# Designing an antibody Fv against UDP-N-acetylglucosamine 2-epimerase

Target, UDP-N-acetylglucosamine 2-epimerase from a hydrothermal vent metagenome: MLGPVRQEVLSGYSNKSKFDKLNTKLKYFEDTQIVDDDYVQAATFSNTCRSKGVQGSHIDFLICAVAFRLKSEIFTTDNDFSYYEKHIPIQLFKM

Starting Fv, numbered sequentially along each chain: VH: QVQLVESGGGLVKPGGSLRLSCVSSGFDFHLYYMSWVRQAPGGGLEWVANIEPSGSTIYYVDSVKGRFTSSRDNTKNSLFLQLNSLRAEDTGIYYCTRESLALYNWGQGTLVTVSS VL: DVVLTQSPLSLPVILGQPASISCRSSQSLLNKYGQTHLNWFQQRPGQSPRRLIYKVSTRDSGVPERFSGSGSGTDFTLEISRVEAEDVGIYYCMQTTQDKYTFGQGTKVEIK

Folding the sequences together gives this model.
């Protein structure tokens, strides 16, 4: 069974494209409530990855935090998540 | 190598108190949910408490609410369980556990005996 | 709260033969996200428990292929395809679908 968190992420967008990309990512959360602890955990994940030289967006780490709380795999085509997986307790779906 | 080492168990009379500690190593403690699980004489397992990575939200089994308090110190990689108003049915081996989707680790446990 | 009932509570087995343990939940373990968090643990004599199976059927790292999990909803099974001497111990199912985790009462596996 695939996890409830699923995301496609595209790189190289303009500022308008970044807004559209953010809106698309936020739709992956429409069936779940983000709780206050998710924001805290996302910041912790971001800081942990940054300490290892890995940067990511706030929305990426929020996706990670929600998936972590829900015990869900993350389904994504964004290679950045494979770098996060090395340092924080997420699991990517692998076909 | 992931290690979870519990301590603080002992023999105590009913109504007494103990403070259990779990010191961890080999992983980034502050990223994980942690739990206390106890094992009664005769083998039964019971989840006791679960504490979120930040320490802000803690869940307890109903039989210990108001008597037990869990906490964590992420700067010392340590999990704690304060046991108050102990009863004979609290006797058992207390394990700390680390959880994520792909991981579930147990310590070796510390024995708590509540007997008059 | 979710009650898990294991059957049998005592399971004498013959080396090299299959063995099967049932776990029945008082309510469905399928959450609204389509996930079922039913786990199986093994506790060998004198040791802490270790996880064998999570998400009903996924083997934990390092767990031999002779262990398999199956089931859905309220009915779950752990199977050992060919029992070995080191499989002696107590086996527990555990649900982590709900915020309050609960265990089955355990099944003691012994060699006949």

All structures and binding outcomes here are computed predictions rather than measurements.

## Candidate 1

VH L31 packs against target F45 and P89, and its backbone hydrogen-bonds to Q41. What does VH L31→G do?

Result: A predicted loss. No reliable complex emerges, but glycine presumably uncovers a hydrophobic patch and loosens the loop.

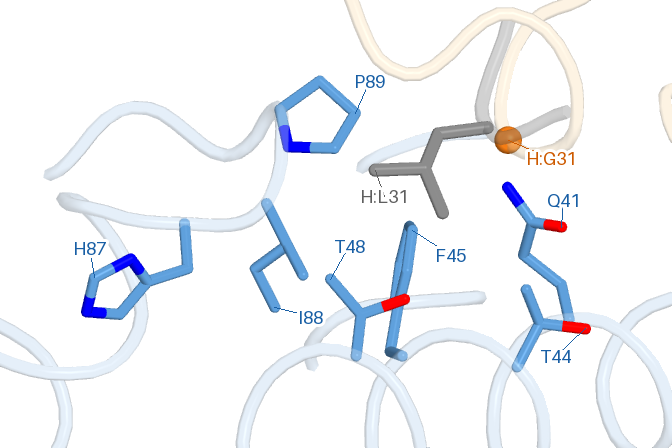
VH L31→G overlaid on the parent's pose near target Q41, F45 and P89, with the old residue gray, the new orange and the target's blue. In every panel, a dashed line is a polar contact in that particular model; the text counts only contacts that most of the models share.

## Candidate 2

VH Y32 rests against target P89. How does VH Y32→I fare?

Result: The predicted loss is large, and the new contacts are uncertain. Aromatic rings stack well on proline, which branched isoleucine probably cannot imitate.

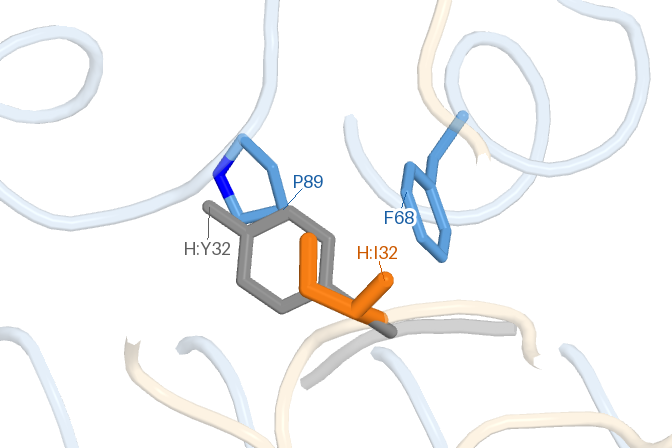
VH Y32→I near target F68 and P89.

## Candidate 3

VL Q35 touches target P4 and hydrogen-bonds to S72 and the backbone of L70 and K71. What follows from VL Q35→N?

Result: Predicted binding is about level, so the parent sequence stays. The shorter amide only grazes the target, suggesting those bonds add little overall.

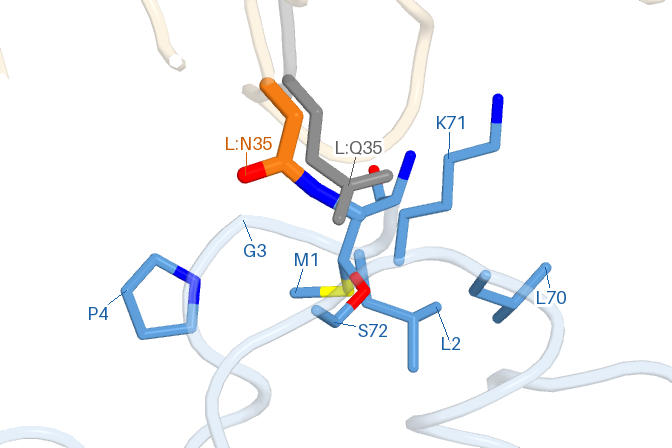
VL Q35→N near target P4, L70, K71 and S72.

## Candidate 4

Framework residue VL Y54 brushes target Q91. Does VL Y54→S matter?

Result: The prediction hardly moves, and the change is dropped. Serine makes no lasting contact, so this position seems peripheral.

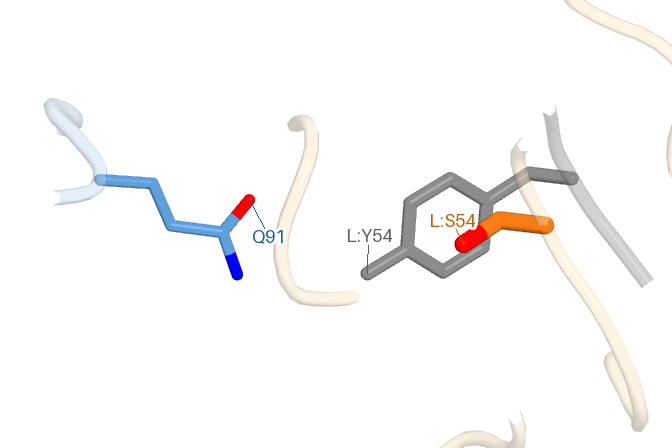
VL Y54→S near target Q91.

## Candidate 5

VH L31 covers target F45 and P89, while VH S54 (near target D37), VH S100 (near F68) and VL Y54 (near Q91) make glancing contacts. What about VH L31→R, S54→A and S100→V with VL Y54→L?

Result: A large predicted loss, with no dependable pose. Putting a charge on the hydrophobic patch is a plausible cause, though no change is isolated.

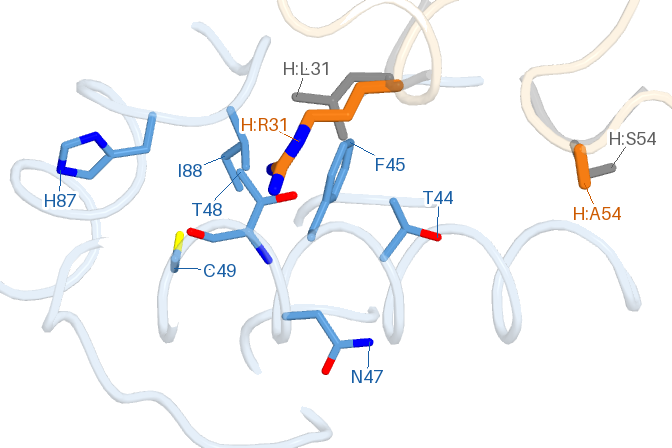
VH L31→R and S54→A overlaid on the parent's pose, with target F45 and T48.

## Candidate 6

VH P53 lies against target Q41 and F68. What does VH P53→S bring?

Result: A predicted gain makes this the parent sequence. Serine hydrogen-bonds to target Q41, which proline's ring cannot do. The loops may also settle differently: VH L31 now reaches target T48, and VL H37 bonds to the target's L70 backbone.

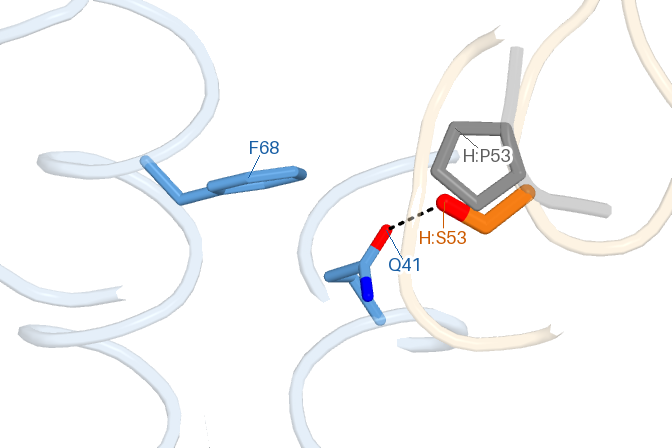
VH P53→S near target Q41 and F68.

## Candidate 7

VH Y33, E52 and A102 touch target F68, D37 and Q91 respectively, and VL T96's backbone bonds to target K71. How do VH Y33→P, E52→Y and A102→H fare with VL T96→D?

Result: Predicted binding holds steady, and none is kept. Proline still meets target F68, tyrosine contacts D37 and R69, histidine bonds to Q91, and aspartate salt-bridges K71. These attractive contacts leave the flat outcome unexplained.

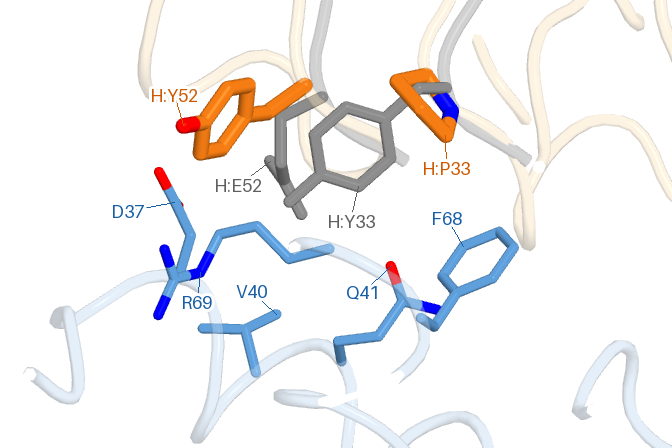
VH E52→Y and Y33→P near target D37, F68 and R69.

## Candidate 8

VL H37 bonds to the target's L70 backbone and leans on K71. What happens with VL H37→E?

Result: A large loss is predicted, without a trustworthy pose. Despite the nearby lysine, glutamate probably replaces neither histidine's hydrogen-bond donor nor its ring packing.

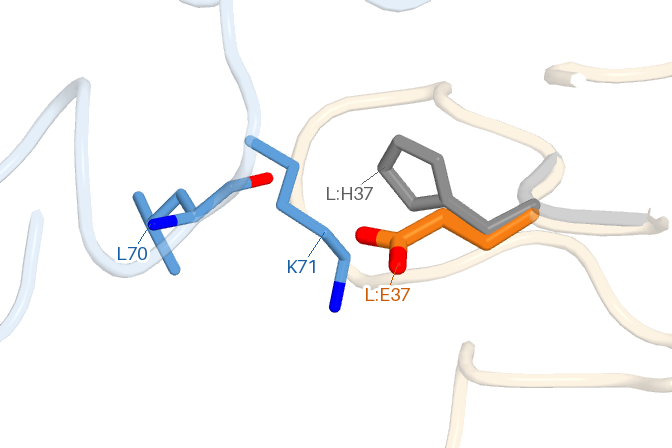
VL H37→E overlaid on the parent's pose near target L70 and K71.

## Candidate 9

VH D28 has no stable contact, VH S53 bonds to target Q41, VH S54 skims target V40, and VH L101 spans target K71, S72, E73 and Q91. What do VH D28→S, S53→D, S54→H and L101→A do?

Result: Together they give a large predicted loss and no credible pose. Lost leucine packing or another acid near target D37 could contribute.

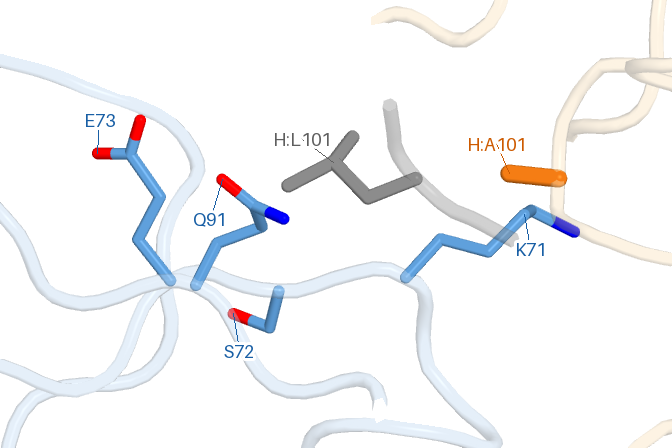
VH L101→A overlaid on the parent's pose near target K71, S72, E73 and Q91.

## Candidate 10

VL H37 engages the target's L70 backbone and K71. How does VL H37→Q compare?

Result: This is a predicted loss. Glutamine keeps the backbone bond but not the K71 packing, suggesting the ring matters. VL Y33 also loses contact with target T32, and VL T96 its bond to target K71.

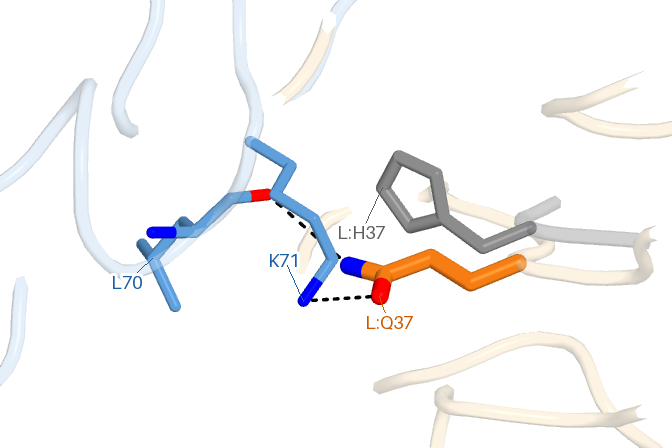
VL H37→Q near target L70 and K71.

## Candidate 11

VL Y33 touches target T32 and L70, VL K55 salt-bridges target E73, VL Y101 bonds to target K71, and VH D28 lacks a steady partner. What comes of VH D28→T with VL Y33→F, K55→D and Y101→P?

Result: The prediction shows a large loss and no settled pose. An acid facing target E73, or proline distorting CDR-L3, may be responsible.

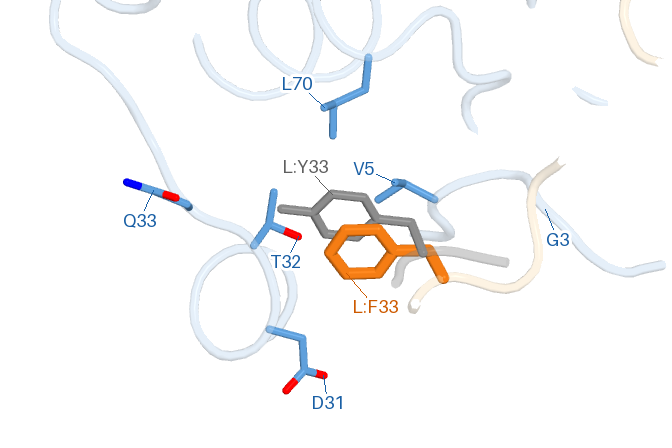
VL Y33→F overlaid on the parent's pose near target T32 and L70.

## Candidate 12

VH L31 covers target F45, T48 and P89, VH Y33 meets target F68, VL Y33 touches target T32 and L70, and VL G34 has no regular contact. What about VH L31→G and Y33→I with VL Y33→F and G34→R?

Result: A large predicted loss, with contacts unresolved. VH L31→G was unfavorable alone and likely contributes.

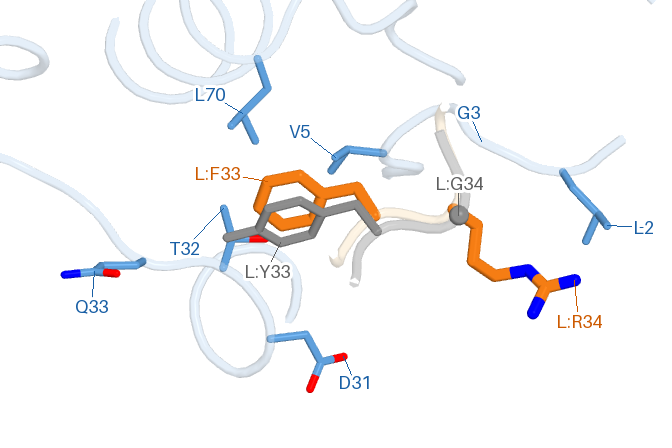
VL Y33→F and G34→R overlaid on the parent's pose near target T32 and L70.

## Candidate 13

VH E52 sits against target D37, another acid. What does VH E52→R do?

Result: It earns a predicted gain and joins the parent sequence. Arginine salt-bridges target D37 and packs against R69. Turning repulsion into attraction probably outweighs both R69's like charge and the loss of VL Y101's bond to target K71.

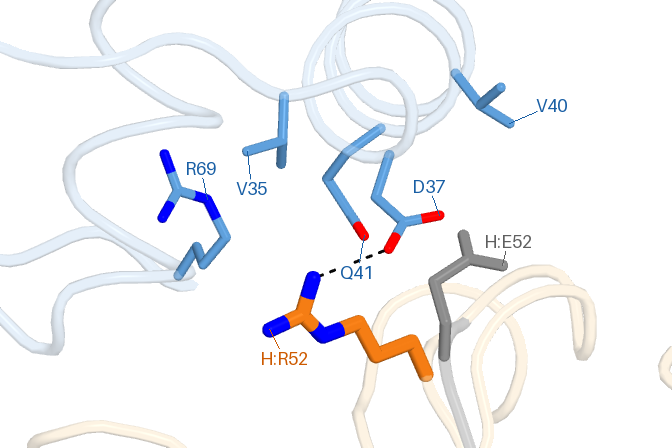
VH E52→R near target D37 and R69.

## Candidate 14

VH Y32 still rests on target P89. How does VH Y32→R fare?

Result: A large loss is predicted, and no convincing complex forms. As with isoleucine, the missing aromatic ring is the likely reason.

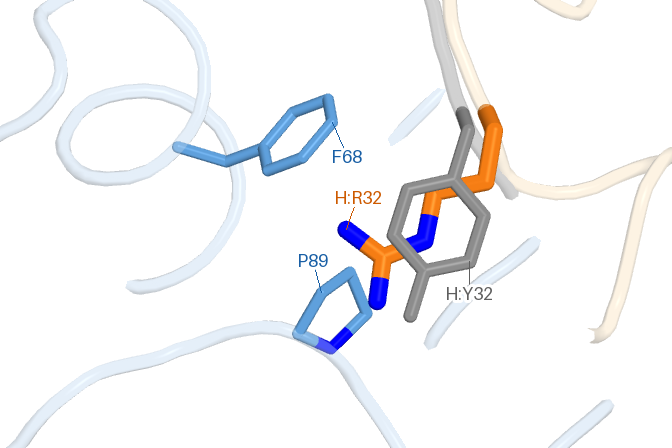
VH Y32→R overlaid on the parent's pose near target F68 and P89.

## Candidate 15

VH T57 hydrogen-bonds to target D37. What follows from VH T57→S?

Result: Little difference is predicted, so threonine stays. Serine preserves the bond, suggesting the methyl group is dispensable.

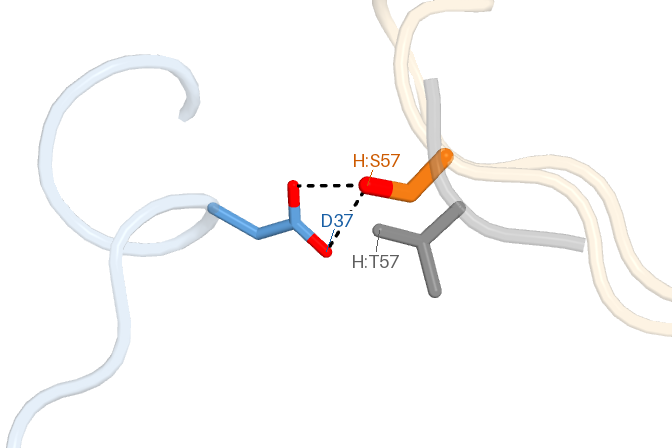
VH T57→S near target D37.

## Candidate 16

VH A102 touches target Q91, VL Y33 touches target L70, VL Q35 bonds to target S72 and the L70 backbone, and VL Q98 has no consistent partner. What of VH A102→R with VL Y33→L, Q35→N and Q98→G?

Result: A predicted gain carries all four into the parent sequence. Arginine adds a hydrogen bond to target Q91, leucine contacts T32 and L70, asparagine keeps only the S72 bond, and glycine remains unengaged. Elsewhere, VH Y32 reaches target F68, while target K71 gains packing from VH E99 and a bond to its backbone from VL H37. No single change can claim the credit.

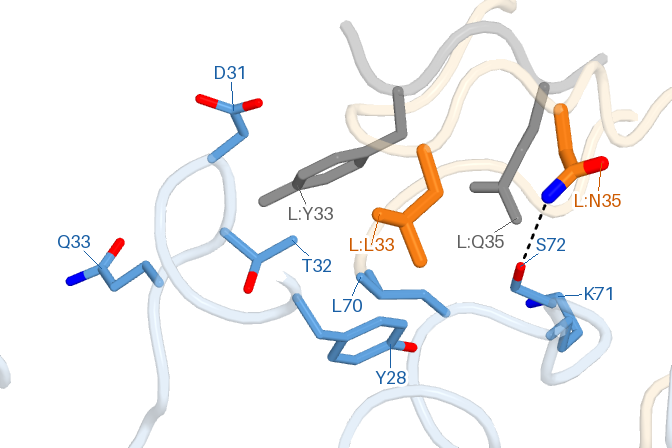
VL Y33→L and Q35→N near target T32, L70 and S72.

## Candidate 17

VH S56 bonds to target D37, and VL Y101 again bonds to target K71. VH S100 grazes target F68 and K71, and VL K55 now only brushes target E73. How do VH S56→G and S100→K fare with VL K55→E and Y101→H?

Result: The predicted loss is large. Both hydrogen bonds vanish, glutamate finds no partner, VH L101 leaves target K71, and VL L33 shifts from target T32 to Y28. The new lysine reaches target P89, but the looser hold on D37 and K71 probably dominates.

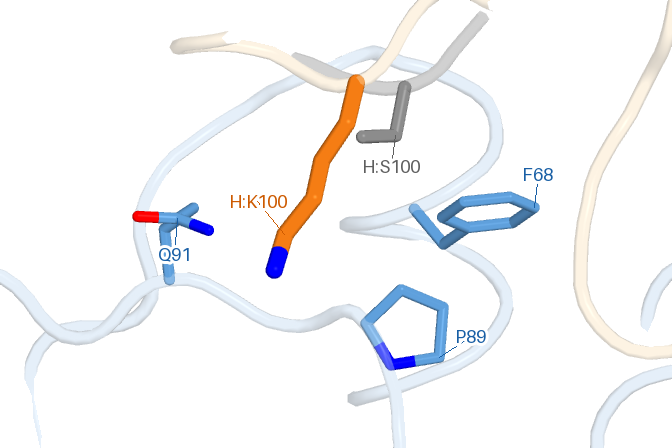
VH S100→K near target F68, P89 and Q91.

## Candidate 18

VH T57 still bonds to target D37. What does VH T57→S do in the current parent sequence?

Result: Again the prediction is essentially unchanged, and threonine remains. Serine keeps the bond, so either hydroxyl apparently serves.

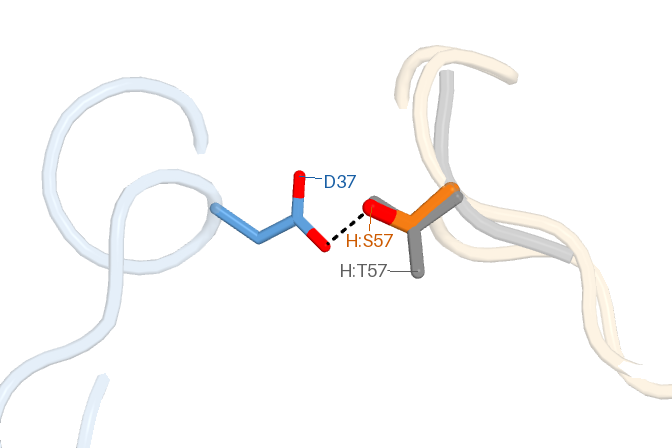
VH T57→S beside target D37.

## What the target wants

Candidate 16 is the best overall, a large predicted gain over the start. It carries VH E52→R, P53→S and A102→R with VL Y33→L, Q35→N and Q98→G.

Final sequence: VH: QVQLVESGGGLVKPGGSLRLSCVSSGFDFHLYYMSWVRQAPGGGLEWVANIRSSGSTIYYVDSVKGRFTSSRDNTKNSLFLQLNSLRAEDTGIYYCTRESLRLYNWGQGTLVTVSS VL: DVVLTQSPLSLPVILGQPASISCRSSQSLLNKLGNTHLNWFQQRPGQSPRRLIYKVSTRDSGVPERFSGSGSGTDFTLEISRVEAEDVGIYYCMQTTGDKYTFGQGTKVEIK

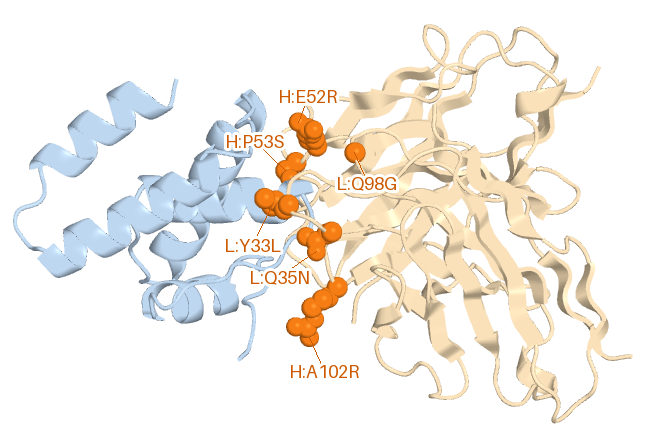
The final complex, with the target pale blue, the binder pale orange and side chains differing from the start as orange spheres.

The predictions favor hydrophobic cover over target F45, T48, F68 and P89, supplied by leucine at VH 31 and an aromatic ring at VH 32. Around target D37 they favor a positive charge at VH 52 and hydroxyls at VH 56 and 57, with serine at VH 53 bonding to target Q41.

Target K71 is a hub, held by acidic VH E99, hydrophobic VH L101, the ring of VL H37, and hydrogen bonds from VL Y101 and the VL T96 backbone. VH R102 and VL L33 flank it, though their predicted benefit appears only within a group of changes.

The predictions argue against glycine at VH 31 and against removing the rings at VH 32 or VL 37. Less certainly, they disfavor acids facing target D37 or E73. Opposite charge alone is not enough: glutamate at VL 37 brings a large predicted loss even beside target K71.